Side-chain substitutions in a minibinder for HoxT

Our target is the hydrogenase expression/formation protein HoxT, from the Azotobacter group.

Target sequence: MHGREAIEAHYRVAGARMAGLPVYNPALTVELLGWRAVEGVGALGVLITPWCMNLFWQPPADAELPASGERAVLSLPSGDYECTLHEDERLGRHASASLCSPMQDFPGQAEARAMAGEVLRLILAVPEAGPEPSRSGLLSRRALFRRALGGAS

Starting minibinder sequence: GFYELYDEANDKLFNVAMKEKIDKERVKKLFEELIKIKAEPDYEKAMKNLEEALEIIRRLFKETQ

Predicted complex (target, then binder):
Amino acid sequence: MHGREAIEAHYRVAGARMAGLPVYNPALTVELLGWRAVEGVGALGVLITPWCMNLFWQPPADAELPASGERAVLSLPSGDYECTLHEDERLGRHASASLCSPMQDFPGQAEARAMAGEVLRLILAVPEAGPEPSRSGLLSRRALFRRALGGAS
Amino acid sequence: GFYELYDEANDKLFNVAMKEKIDKERVKKLFEELIKIKAEPDYEKAMKNLEEALEIIRRLFKETQ
């Protein structure tokens, strides 16, 4: 339903309201990386803003979902990712999970893109090698971010 | 646990903050409180303060949906 540009525009408008807050990093700009349809799942990508980095998920229009404010699970071959459901007049039903907030540790957009790209690689990976920890269950947003970061720690 | 509740509070407060007709001073104070909560070394104190802030944030979130 919504394209990458519409989502980014929504967040740029919000950016004017966020700019006075302590969580705002002016070295960054709004960018939705890797926005793509995933069969049976909906559309997803990683949203970079001056105040947060979020996994952004638009479930299928016919998905049965709990009420806005509740948790929904994004299930991918790489694992399950718990998101918060939102409903907005402009964006409709969508879900997000905070990967990083605040964004003050990013010196600029290139560093934010690099991290977002690594997160995308991890969440879109198709299991092909032997079993990873088979019963690790639901991956936390913090564990995912740390795994993406920890490759260069 | 603490991090799940903190992440919920943070996610919801960002959503509230992006609305056109929200009290920005109240939102600013809540963000400052969450930053302080995250930096608090006493787990029991941090959890108590987080639960109090989260109750307020949940209410604001419902009011703005």

Every complex we discuss is a computed model, and every binding outcome is a prediction drawn from those models rather than a measurement.

We begin in the binder's third helix with p.Phe61Val, and predicted affinity stays about the same. Phenylalanine rests against target His86, while the smaller valine finds no lasting partner. That contact seems to be worth little, and the starting design remains the parent, the design we build on and compare against.

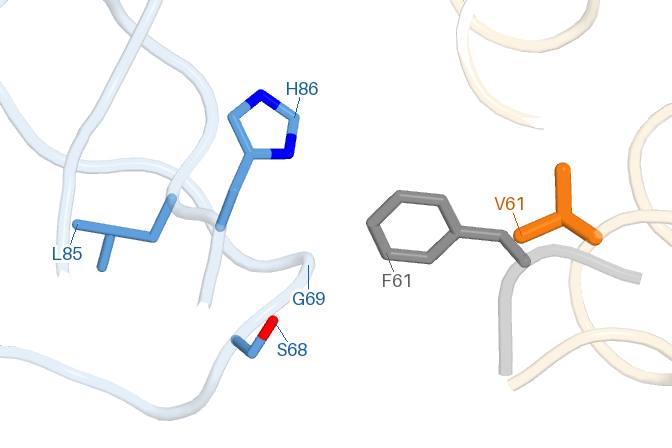
Here is p.Phe61Val near target Gly69 and His86, with the old side chain gray, the new one orange and target residues blue. The close-ups each come from a single predicted structure, whose polar contacts are dashed; some don't hold up in repeat predictions, and the text doesn't count them.

The next step, p.Ala17Phe in the first helix, scores below the parent. Alanine sits against target Met18. The variant cannot be placed reliably, so we can only suspect that a ring is too bulky for a space that suits a methyl group. We keep alanine.

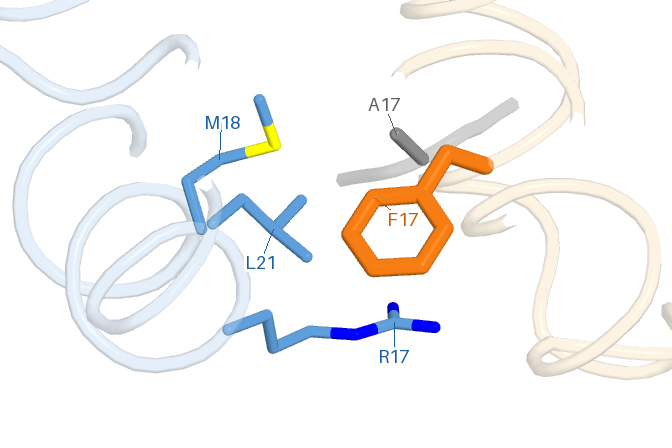
The site of p.Ala17Phe is shown with target Arg17, Met18 and Leu21.

On the same helix, p.Lys12Met makes no appreciable difference to the calculation. Neither side chain holds a contact with the target, which may be why removing the charge matters so little. Lysine stays.

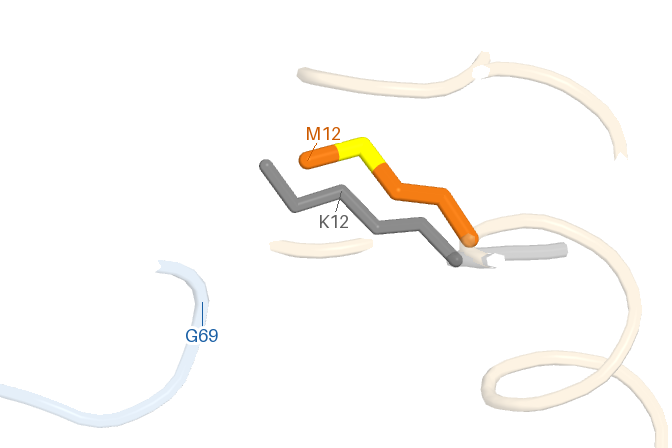
This view shows p.Lys12Met with target Gly69.

Now we move to the loop after that helix, where p.Glu20Lys scores level with the parent. Glutamate only grazes target Arg17 and Arg90, and lysine grazes just Arg17. Binder Asp11 gains a hydrogen bond to the backbone of target Ser98, but without a net benefit, so the parent stands.

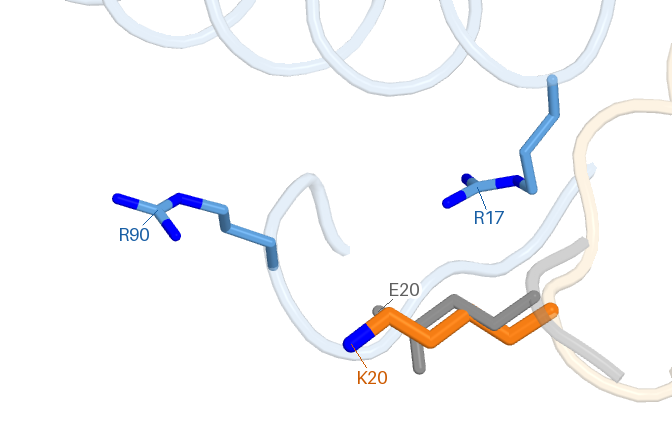
Target Arg17 and Arg90 are drawn beside p.Glu20Lys.

At the same position, p.Glu20Asp leaves predicted affinity essentially unchanged. The shorter acid forms a salt bridge with target Arg17, which you might expect to help. Perhaps the cost of shedding water and ordering the side chains cancels the attraction. We stay with glutamate.

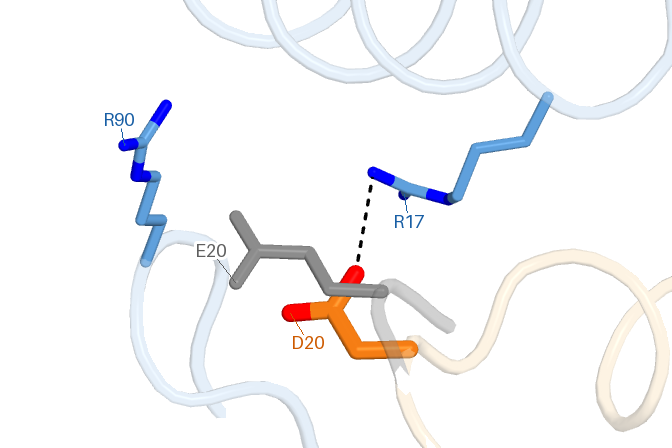
Here p.Glu20Asp appears with target Arg17 and Arg90.

Back in the first helix we try p.Phe14Ile, and predicted affinity rises sharply. Phenylalanine lies against target Met18, Val23, Trp51, Cys52 and Ser101, whereas isoleucine only brushes Trp51 and Ser101. Elsewhere, binder Gln65 settles against target Gly69, and binder Lys12 comes near the similarly charged target Arg71.

How can less contact be favored? One reading is that the ring crowds this largely nonpolar patch, and a more compact hydrophobic side chain lets the rest of the binder seat itself. This variant becomes the parent.

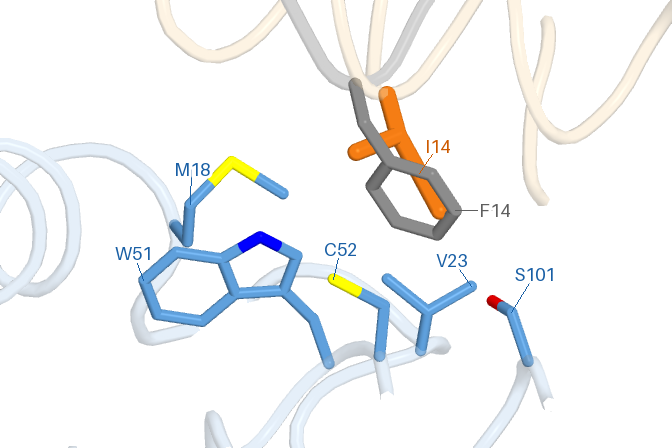
Target Met18, Val23, Trp51, Cys52 and Ser101 frame p.Phe14Ile.

From there, p.Ile14Thr is predicted to bind more weakly. Threonine makes closer contact with target Trp51, but binder Gln65 leaves target Gly69, and binder Lys38 approaches another positive charge, target Arg142. Threonine is branched like isoleucine, yet smaller and polar, so the site appears to need some hydrophobic bulk. We retain isoleucine.

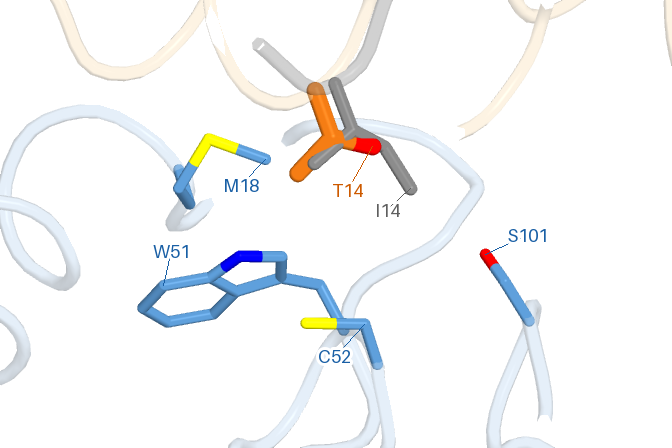
We see p.Ile14Thr among target Met18, Trp51, Cys52 and Ser101.

In the second helix, the step is p.Lys28Ile, and the modelled interface deteriorates. Both residues lean on target Leu21, but binder Ile35 loses its contact with target Pro22, as does binder Gln65 with target Gly69. Lysine's long, flexible chain may accommodate the leucine in a way that a stiff, branched one cannot without disturbing the fit. Lysine is kept.

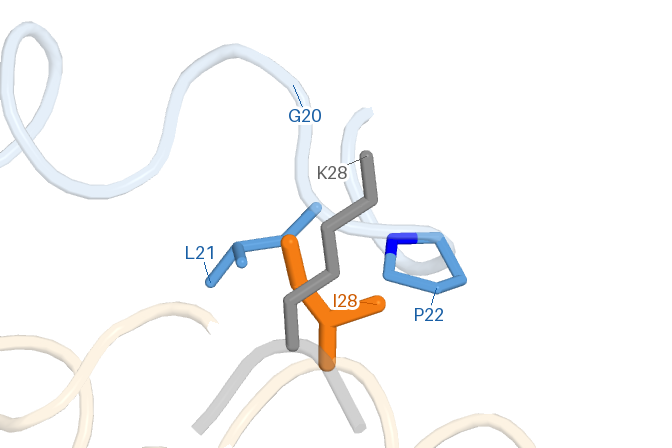
This is p.Lys28Ile beside target Gly20, Leu21 and Pro22.

One turn earlier, p.Lys24Arg is neither favored nor disfavored by the calculation. Lysine donates hydrogen bonds to the target backbone at Arg17 and Ala19 and lies along target Leu21. Arginine keeps the bond to Arg17 and rests against that residue, despite their shared positive charge. The two arrangements seem comparable, and the parent is unchanged.

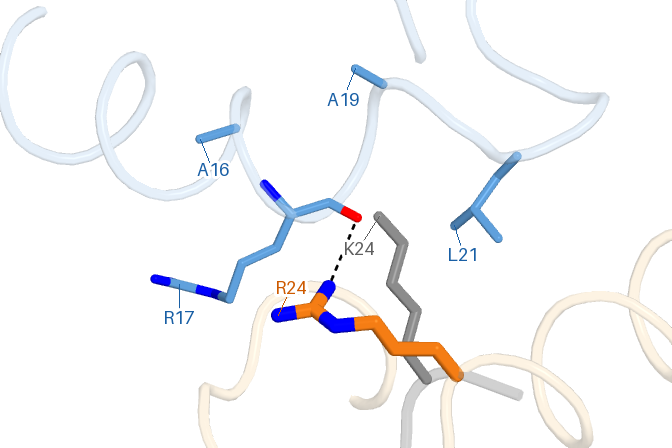
Target Ala16, Arg17, Ala19 and Leu21 surround p.Lys24Arg.

At the binder's C terminus, p.Gln65Ser scores about the same as the parent. Glutamine presses against target Gly69, while serine only skims target Ser68 and Gly69. Binder Glu20 also loses its packing against target Arg17. Neither contact looks essential, though we carry glutamine forward.

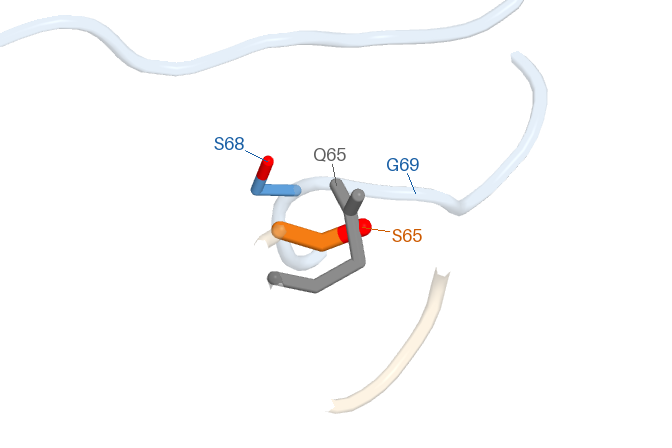
The terminal substitution p.Gln65Ser is drawn with target Ser68 and Gly69.

Near the other end, in the first helix, we make p.Tyr3Glu, and predicted affinity holds steady. The tyrosine lies against target Arg142. Glutamate offers that arginine an opposite charge, but hardly reaches it and forms no salt bridge. Tyrosine remains.

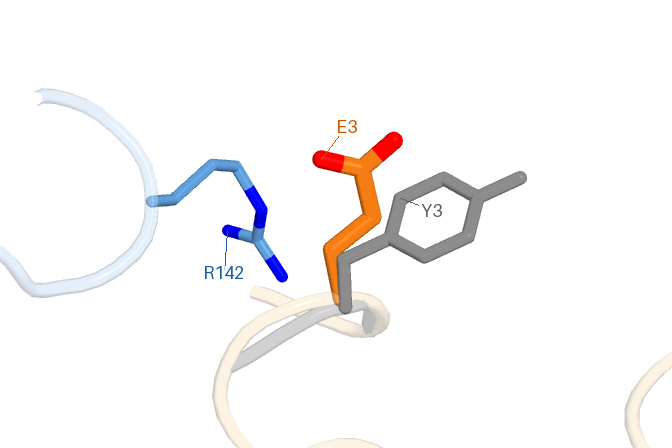
Here is p.Tyr3Glu next to target Arg142.

With p.Tyr3Trp, the modelled interface is about as good as the parent's. The larger ring makes only glancing contact with target Arg142. Two very different replacements have now loosened this contact at no clear cost, suggesting that it contributes little. We adopt neither.

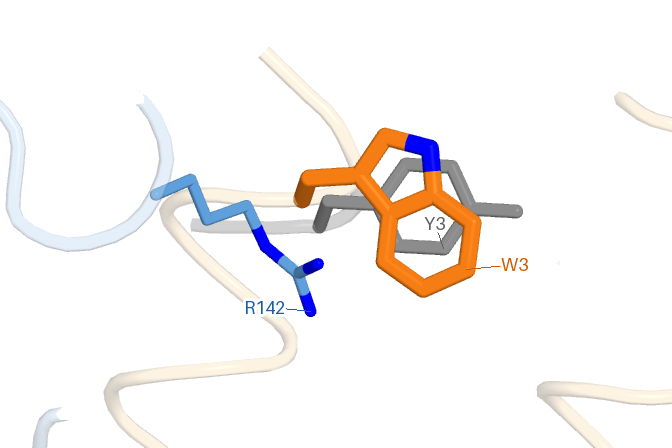
Target Arg142 is shown alongside p.Tyr3Trp.

Further along that helix, p.Ala17Pro is strongly disfavored by the calculation. Proline still touches target Met18 and makes a backbone hydrogen bond with target Arg17, but the binder shifts position. Its Asp11 trades a hydrogen bond with target Ser98 for one with Thr84, and its Ile14 and Asn15 meet target Cys52 and His86, respectively. Meanwhile, the binder's own Met18 pulls away from target Met18 and Trp51.

Proline lacks the amide hydrogen that a helix uses, so it plausibly distorts this stretch, and the new contacts do not compensate. Alanine stays, having scored above both replacements.

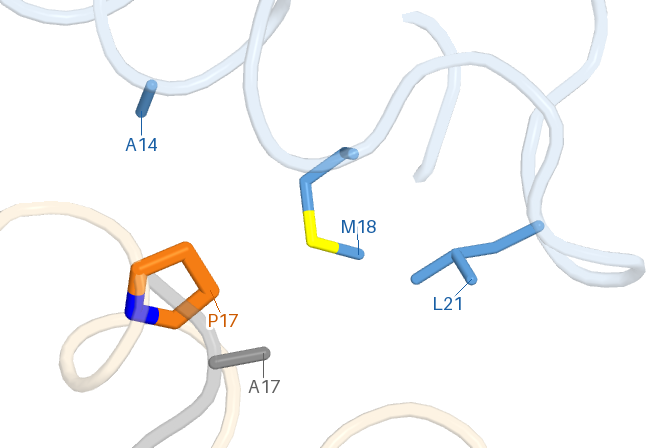
This view places p.Ala17Pro with target Ala14, Met18 and Leu21.

We return to binder position 14 for p.Ile14Tyr, and predicted affinity falls steeply. Where isoleucine makes light contact, tyrosine presses on target Met18, Val23, Trp51 and Ser101 and hydrogen-bonds to the Trp51 backbone. Yet binder Asp11 loses its bond to target Ser98, binder Gln65 leaves target Gly69, and binder Lys12 moves away from target Arg71.

This resembles the phenylalanine arrangement and supports the idea that a ring here gains local contacts at the expense of the overall fit. We keep isoleucine.

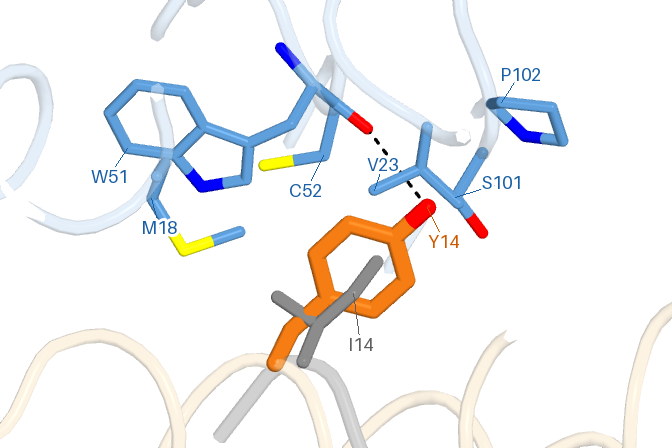
Around p.Ile14Tyr are target Met18, Val23, Trp51, Cys52, Ser101 and Pro102.

At the end of the first helix, p.Lys19Ile scores on a par with the parent. Either side chain just brushes target Arg17, so the added hydrophobic surface apparently has little to bury itself against. The substitution is set aside.

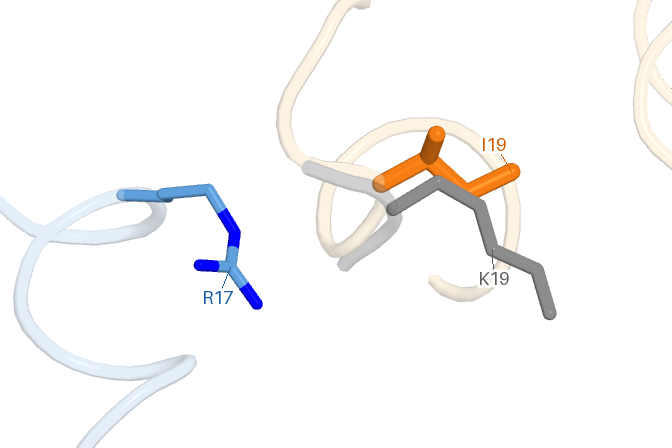
We see p.Lys19Ile with target Arg17.

In the second helix, p.Lys24His is predicted to bind about as tightly as the parent. Histidine preserves the hydrogen bond to the backbone of target Arg17 and leans on that residue, giving up lysine's contacts with target Ala19 and Leu21. The exchange appears even, and lysine remains.

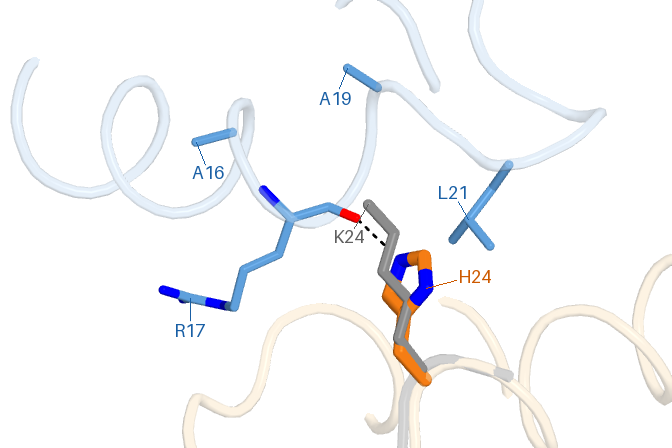
Here p.Lys24His sits near target Ala16, Arg17, Ala19 and Leu21.

Our next step is p.Met18Gly in the binder's first helix, and the modelled interface deteriorates badly. Methionine nestles among target Tyr11, Ala14, Met18 and Trp51. Glycine retains the backbone hydrogen bond to target Arg17 but loses all of that packing. The likely cause is an emptied hydrophobic pocket, perhaps compounded by glycine's tendency to loosen helices. Methionine stays.

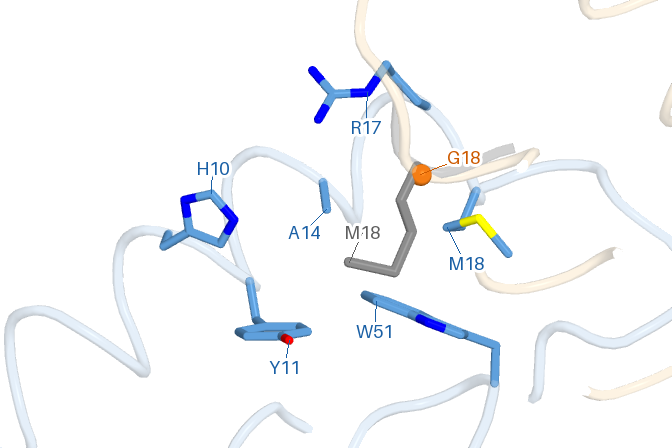
Binder substitution p.Met18Gly is shown with target Tyr11, Ala14, Arg17, Met18 and Trp51.

With p.Lys24Ile in the second helix, predicted affinity hardly moves. Isoleucine keeps the contact with target Leu21, but its side chain cannot make lysine's hydrogen bonds. Binder Gln65 gains a bond to the backbone of target Gly69, while binder Met18 and Glu20 lose packing against target Met18 and Arg17, respectively. We retain lysine, although its hydrogen bonds appear dispensable.

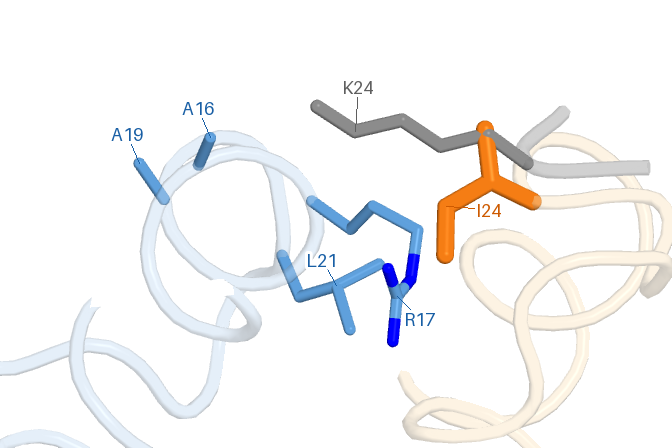
Target Ala16, Arg17, Ala19 and Leu21 accompany p.Lys24Ile.

In the loop between the first two helices, p.Glu20Gly is predicted to bind more tightly, and it becomes the parent. Glutamate rests against target Arg17 in the previous parent, and glycine scarcely reaches it, so the contacts do not explain the gain. Glycine may allow a loop conformation that other residues resist. That would fit the neutral results for lysine and aspartate, though those come from a binder that still has Phe14.

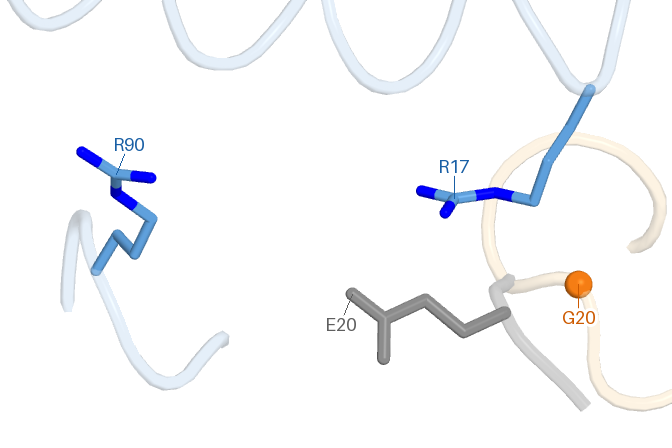
This is p.Glu20Gly with target Arg17 and Arg90.

The top-ranked design of the series therefore carries p.Phe14Ile and p.Glu20Gly. It scores far above the starting design, and its interface is modelled with confidence.

Final minibinder sequence: GFYELYDEANDKLINVAMKGKIDKERVKKLFEELIKIKAEPDYEKAMKNLEEALEIIRRLFKETQ

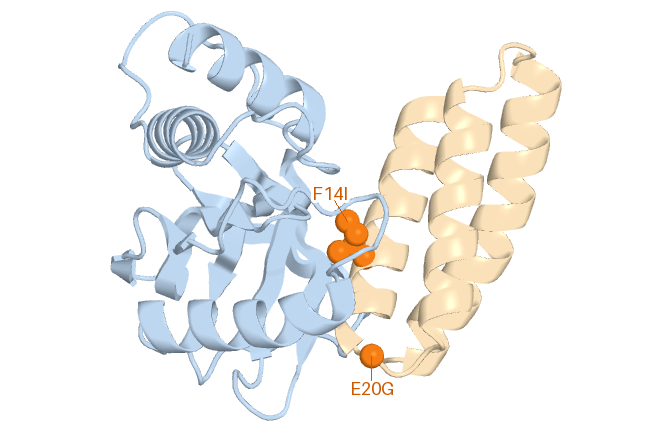
The whole final complex shows the target in pale blue, the binder in pale orange and the side chains that differ from the start as orange spheres.

So what does HoxT want from a binder? The predictions favor a carefully sized hydrophobic face on the first helix. Binder Met18 fills the pocket formed by target Tyr11, Ala14, Met18 and Trp51. Beside it, position 17 does best with small, helix-friendly alanine, and position 14 with nonpolar, medium-sized isoleucine. On the second helix, Val27, Lys28, Phe31 and Ile35 cover the target loop from Leu21 to Val23. Of these, only position 28 is varied, and flexible lysine is preferred there. In the binder's connecting loop, glycine is favored at position 20.

Around this core, the final model pairs binder Asp7 with target Arg142, binder Asn10 with target Ser101, and binder Asp11 with target Ser98 and Arg141, although no substitution tests these polar contacts directly. Binder positions 3, 12, 19, 24, 61 and 65 tolerate the replacements tried.

The calculations advise against an aromatic ring or threonine at binder position 14, phenylalanine or proline at 17, removing the side chain at 18, and isoleucine at 28. Overall, they appear to favor side chains that let the whole binder sit well, even when a larger one would touch more of the target.